The target is a putative addiction module toxin from Protochlamydia, or possibly one domain of it. The site is a largely helical surface, bordered by a strand and loops, and the binder is a nanobody.

Target sequence: MKRYKLKFDCDLKKILSKIPKYDGVLLRKRMTLLEEDPRPNGALKLKGQDNSYRIRCGKYRIIYEIKDNELIVLIIDVDSRKDVYKGL

Starting nanobody: QVQLVESGGGLVRTGGSLRLSCAASGSTFSFLVTKWYRQAPGLQREWIATIVDPPNILYASSVEGRFTGSRENEETVYLYLNNLEPEDTAVYYCEVIVVENFKSYWGQGTQVTVSS

Backbone model:
Amino acid sequence: MKRYKLKFDCDLKKILSKIPKYDGVLLRKRMTLLEEDPRPNGALKLKGQDNSYRIRCGKYRIIYEIKDNELIVLIIDVDSRKDVYKGL
Amino acid sequence: QVQLVESGGGLVRTGGSLRLSCAASGSTFSFLVTKWYRQAPGLQREWIATIVDPPNILYASSVEGRFTGSRENEETVYLYLNNLEPEDTAVYYCEVIVVENFKSYWGQGTQVTVSS
Repeated sequence: MKRYKLKFDCDLKKILSKIPKYDGVLLRKRMTLLEEDPRPNGALKLKGQDNSYRIRCGKYRIIYEIKDNELIVLIIDVDSRKDVYKGL
Repeated sequence: QVQLVESGGGLVRTGGSLRLSCAASGSTFSFLVTKWYRQAPGLQREWIATIVDPPNILYASSVEGRFTGSRENEETVYLYLNNLEPEDTAVYYCEVIVVENFKSYWGQGTQVTVSS
């Protein structure tokens, strides 16, 4: 299987510092697993022109883009389940 | 400043076994994700394993079934190398993402040499 590389289009450290440490740990572990499988069970493709996806991790959602040609998973945002859909 | 120390390398015969360890030096740091790599002379560094939460351990096909990762505690991980072959000769490195700042750190490596 092809391995993807994580990159961040967000200030991950700042985002994770605003939430409980345990939740930040779970989120960061989930992001790592996207390197091996960027489209796991439970990943939802978002509306729009981007190849963007959402995956749940506890009460949070990870918003990311898959760039298949570059083998990149680009983390765009982490938010609560209530406010995860930016621009919607 | 986080410093990682790999250990457990050495000289072993074909078919032998070694246990590598990766541990933080100095201050207490909790490992979030550990990745193992190896680099043989003149070759590019090769990913071989990712340890997230046992049993969630991922292996490269070149080592699957022979190498086993484990986490001893939040500050130490192991990589068990079994049924070693001369082609496994390399410097082995760990890369660790730590809980405290979510940053990635590398060790200096430990030499594994497998003789015929």

Numbering is sequential along each chain rather than by an antibody scheme. All structures here are computed, so every binding effect is a prediction, not a measurement. Each candidate mutates the working design, the best so far, and is compared with it.

## Candidate 1: positions 33 and 52

Are V to T at position 33 and V to G at position 52 predicted to be enhancing, neutral or detrimental?

Strongly detrimental. Binder V33 rests against target T32, and V52 against target K29. With one made polar and the other stripped of its side chain, no reliable binding pose emerges. Lost packing may be responsible, at either position.

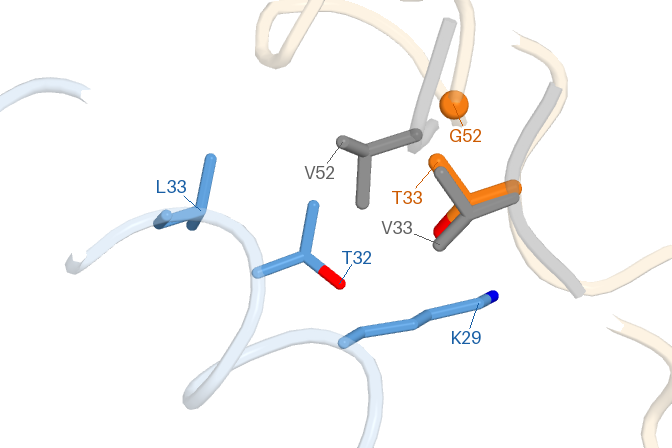
V to G at 52 and V to T at 33, overlaid on the earlier pose near target K29 and T32, with old side chains gray, new ones orange and target residues blue. Only one of the repeated predictions is pictured each time, with dashes for its possible hydrogen bonds; the text goes by what most predictions agree on, which may be fewer bonds.

## Candidate 2: positions 32, 97 and 102

With L to T at position 32, I to L at position 97 and F to Y at position 102, would the modeled grip be firmer?

No, less firm, and the pose becomes uncertain. In the working design, L32 lies against target V25, R28 and K29, I97 grazes R28, and F102 meets L16, G24 and R28. Small, polar threonine may cover less surface than leucine, but the three effects cannot be separated.

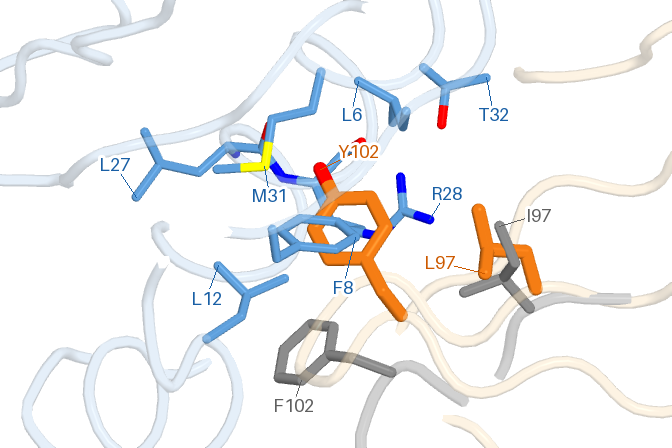
F to Y at 102 and I to L at 97, overlaid on the earlier pose near target F8, L12 and R28.

## Candidate 3: position 102

True or false: F to Y at position 102 alone weakens predicted binding?

False; it tightens it. The ring still meets target L16, G24 and R28, while binder V99 gains a backbone hydrogen bond to target K21. The added hydroxyl may help indirectly, by settling CDR3. This becomes the working design.

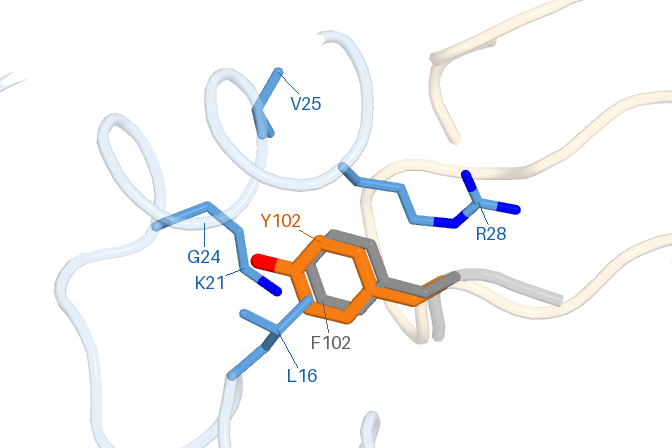
F to Y at 102, with target L16, G24 and R28.

## Candidate 4: positions 53 and 99

What is the predicted verdict on D to N at position 53 with V to A at position 99?

Unfavorable: much weaker binding, without a dependable pose. Neutral asparagine cannot replace the salt bridge from D53 to target K29. Alanine offers less surface than V99, which touches target K21 and V25. Either loss could matter.

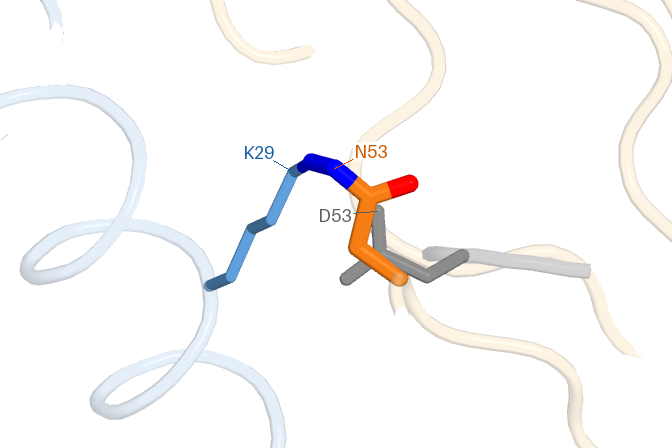
D to N at 53, with target K29.

## Candidate 5: position 52

What does V to A at position 52 do to computed binding?

It severely impairs it, and the model cannot place the binder with confidence. Valine presses against target K29, so its two extra carbons appear to supply support that this particular design needs.

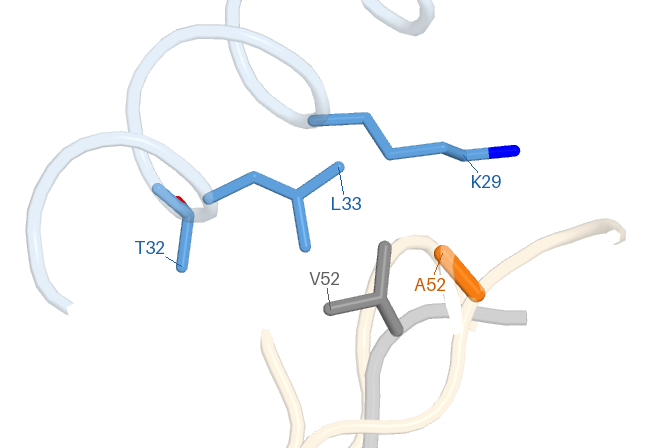
V to A at 52, with target K29, T32 and L33.

## Candidate 6: positions 53, 97 and 102

How would the model classify D to E at position 53, I to A at position 97 and Y to E at position 102?

Strongly detrimental, with no credible pose. The acid facing target K29 lengthens, the side chain against R28 shrinks, and a charge replaces the ring beside L16 and G24. Lost nonpolar packing is a plausible cause.

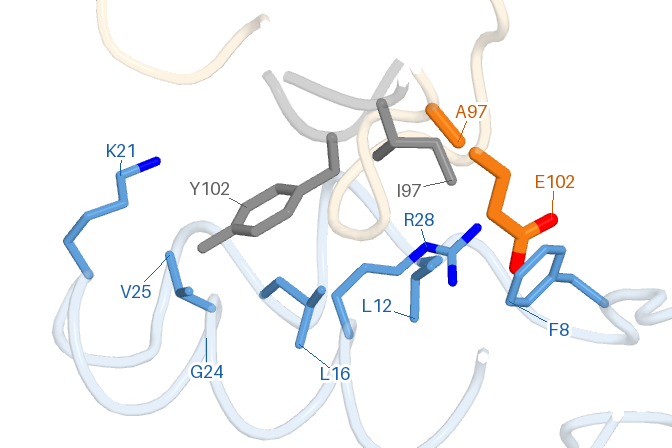
Y to E at 102 and I to A at 97, overlaid on the earlier pose near target L16 and R28.

## Candidate 7: positions 101 and 103

Would N to Y at position 101 and K to L at position 103 give a firmer predicted hold?

No, a looser one. Tyrosine only brushes target K13, as asparagine does, and neither residue at 103 makes lasting contact. Binder V99 loses its backbone hydrogen bond to target K21, suggesting that CDR3 is disturbed.

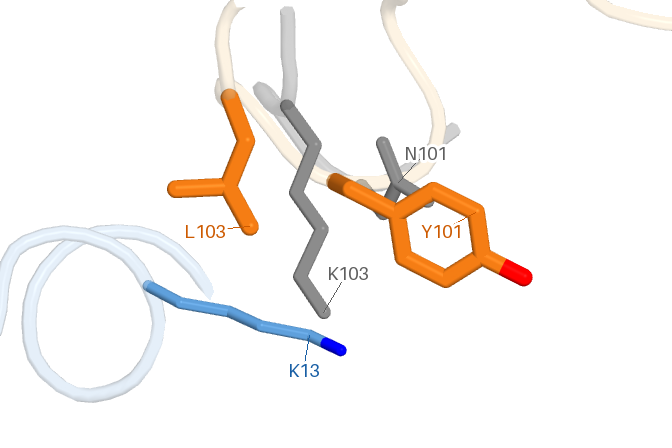
N to Y at 101 and K to L at 103, with target K13.

## Candidate 8: position 101

True or false: N to L at position 101 makes modeled binding less tight?

True, by a wide margin, and the pose is unresolved. N101 hardly reaches target K13, so its contacts do not explain the result. Asparagine may help shape the loop.

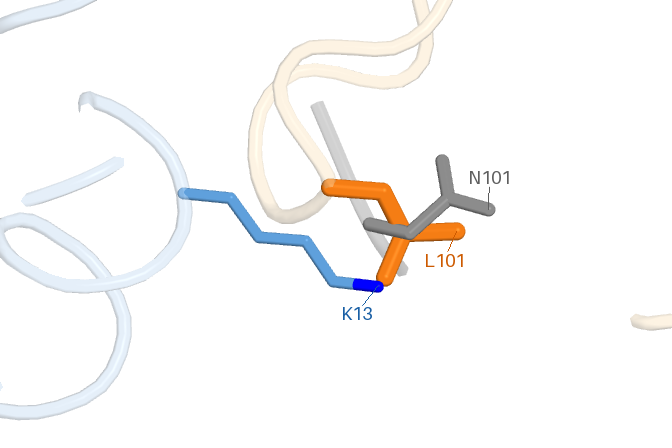
N to L at 101, overlaid on the earlier pose near target K13.

## Candidate 9: positions 97, 100 and 102

What is the computed verdict on I to L at position 97, E to D at position 100 and Y to W at position 102?

Indifferent: no real change. Leucine keeps the contact with target R28, and the larger tryptophan ring adds target K13, K21 and V25. However, binder residues 99 and 100 lose their backbone hydrogen bonds to K21, and V99 leaves V25. Gains and losses seem to cancel, and the working design stays.

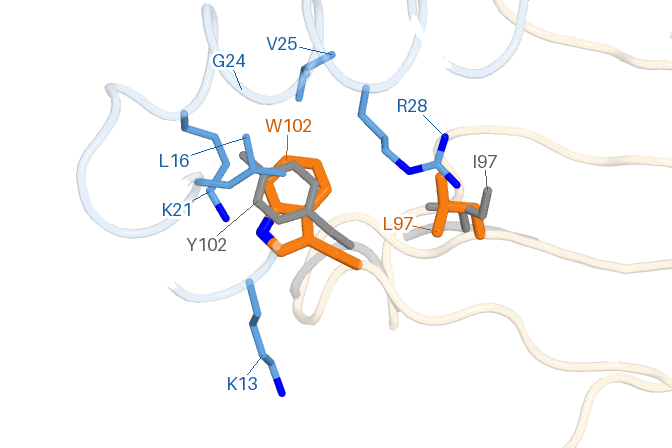
Y to W at 102 and I to L at 97, with target L16, K21, V25 and R28.

## Candidate 10: position 99

What does V to D at position 99 do to predicted binding?

It impairs it sharply, leaving no trustworthy pose. Valine sits against target K21 and V25. Despite the nearby lysine, aspartate probably fits poorly because tucking a charge against nonpolar surface strips away its water.

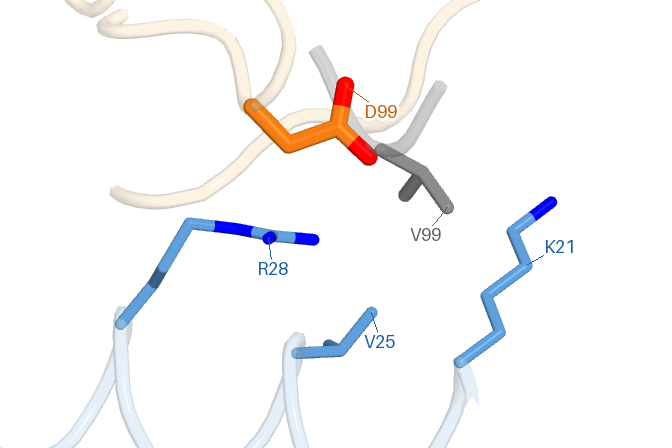
V to D at 99, with target K21, V25 and R28.

## Candidate 11: positions 53 and 101

Are D to L at position 53 and N to L at position 101 expected to be enhancing, neutral or detrimental?

Highly detrimental, with no settled pose. Leucine at 53 cannot form the salt bridge to target K29. But the mutation at 101, near target K13, is already damaging alone, so this says little about 53.

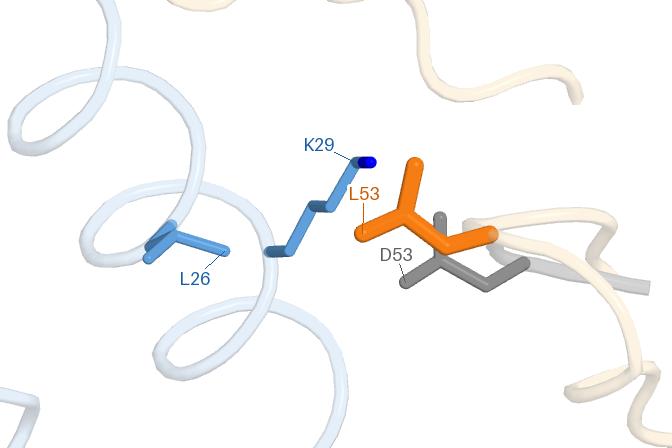
D to L at 53, overlaid on the earlier pose near target L26 and K29.

## Candidate 12: positions 32, 35 and 52

With L to N at position 32, K to N at position 35 and V to E at position 52, would the modeled hold be firmer?

No, far less firm, and no convincing pose is found. Two nonpolar side chains that touch target K29 become polar, and binder K35 gives up its salt bridge to target E35. Any of these could contribute.

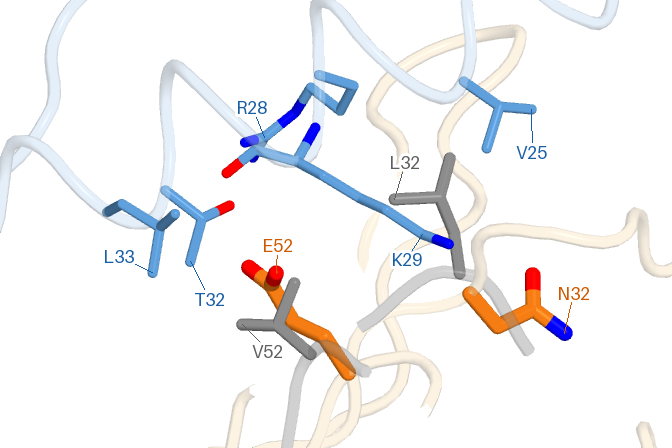
V to E at 52 and L to N at 32, overlaid on the earlier pose near target V25, R28 and K29.

## Candidate 13: positions 28, 31 and 102

True or false: T to I at position 28, F to Y at position 31 and Y to F at position 102 loosen predicted binding?

False; binding is tighter, and the pose shifts. Binder residue 28 stays out of steady contact, but residue 31, previously unengaged, now lies against target Y22, V25 and K29. Residue 102 leaves target L16 and G24 for a mostly nonpolar pocket of L6, F8, L12, R28, M31 and T32, a natural setting for phenylalanine.

Binder L32 loses its packing, while K35 gains a salt bridge to target E36 and Y37 a hydrogen bond to target R3. No single mutation can be credited, and all three enter the working design.

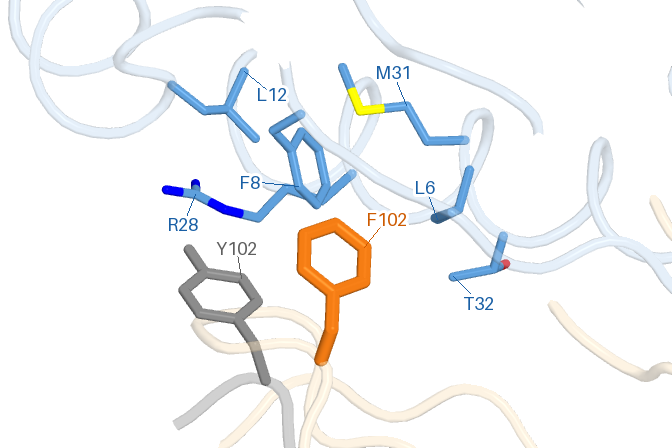
Y to F at 102, with the old binder overlaid on the new pose near target L6, F8, L12 and M31.

## Candidate 14: position 31

What is the modeled verdict on Y to V at position 31?

Unfavorable: far weaker binding, with the pose in doubt. Tyrosine spans target Y22, V25 and K29. Short, branched valine probably lacks the reach and offers no polar group to compensate.

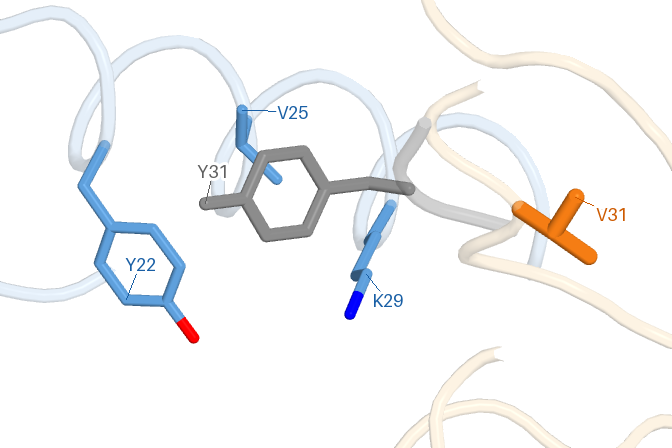
Y to V at 31, overlaid on the earlier pose near target Y22, V25 and K29.

## Candidate 15: positions 58 and 102

What do L to R at position 58 and F to Y at position 102 do to predicted binding?

They greatly impair it, and no reliable pose remains. Arginine puts a charge where leucine meets target L33. Tyrosine helped at 102 earlier, but its hydroxyl may not suit the pocket by target F8 and L12. Neither mutation is tested alone in this pose.

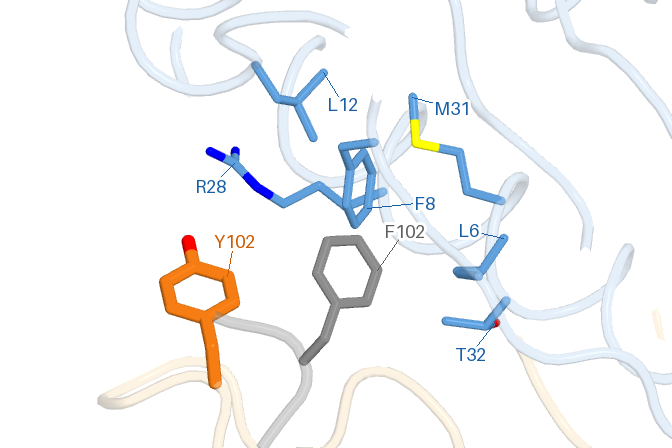
F to Y at 102, overlaid on the earlier pose near target F8, L12 and M31.

## Candidate 16: positions 31 and 52

Does the model class Y to E at position 31 with V to A at position 52 as enhancing, neutral or detrimental?

Enhancing. Glutamate gives up target Y22 but keeps V25 and K29, adding a salt bridge to that lysine. Residue 52 loses target L33 and now only skims K29. Elsewhere, binder E100 gains a salt bridge and a backbone hydrogen bond to target R28, and K35 bonds to the backbone of target T32.

Alanine at 52 is harmful in candidate 5, so the shifted pose or the new glutamate may make it tolerable here. Both mutations join the working design.

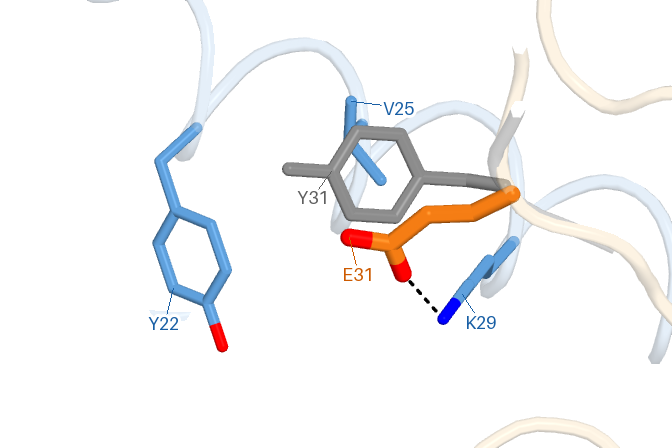
Y to E at 31, with target Y22, V25 and K29.

## Candidate 17: positions 58 and 99

Would L to D at position 58 and V to L at position 99 firm up the computed grip?

No, it is much weaker, with no dependable pose. Aspartate is a poor partner for target L33, and leucine may crowd the space valine fills against target R28 and K29. Either could be responsible.

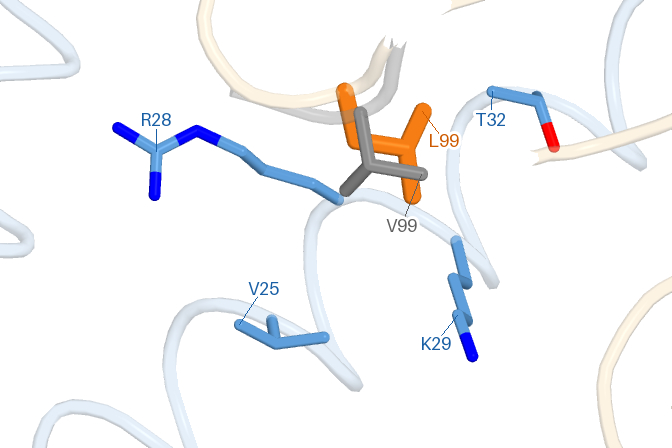
V to L at 99, overlaid on the earlier pose near target R28 and K29.

## The resulting design

Candidate 16 is the best overall, with a confidently modeled interface and far better predicted binding than the start. Its net mutations are T to I at position 28, F to E at position 31 and V to A at position 52.

Final nanobody: QVQLVESGGGLVRTGGSLRLSCAASGSIFSELVTKWYRQAPGLQREWIATIADPPNILYASSVEGRFTGSRENEETVYLYLNNLEPEDTAVYYCEVIVVENFKSYWGQGTQVTVSS

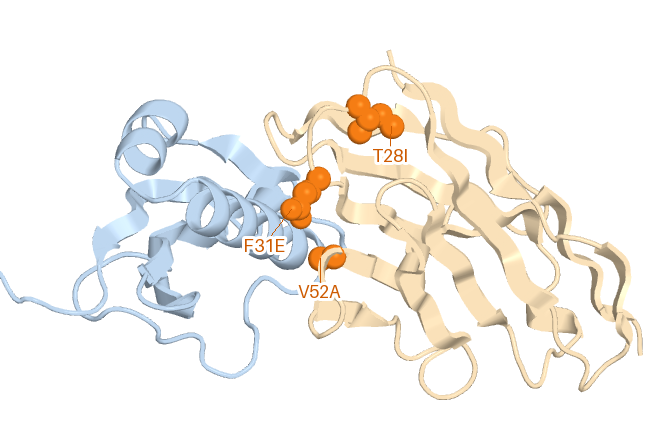
The final complex, with the target pale blue, the binder pale orange and side chains that differ from the start as orange spheres.

## What this target wants

The predictions favor nonpolar anchors surrounded by complementary charges. Binder F102 fills the pocket lined by target L6, F8, L12 and M31. Compact V99 fits against target R28 and K29, and L58 covers target L33.

Acids suit the target's basic residues: binder E31 and D53 pair with K29, E100 with R28, and E95 with R3, which also hydrogen-bonds to binder Y37. The target's acidic E35 and E36 pair with binder K35. Several of these roles rest on modeled contacts rather than isolated mutations.

The predictions argue against valine at 31 and, in the earlier pose, aspartate at 99 and leucine at 101. Replacing D53 or putting a charge at 58 also fares badly, though only tested alongside other mutations. Preferences at 52 and 102 appear to depend on the pose and neighboring residues, so reassess them whenever the binder shifts.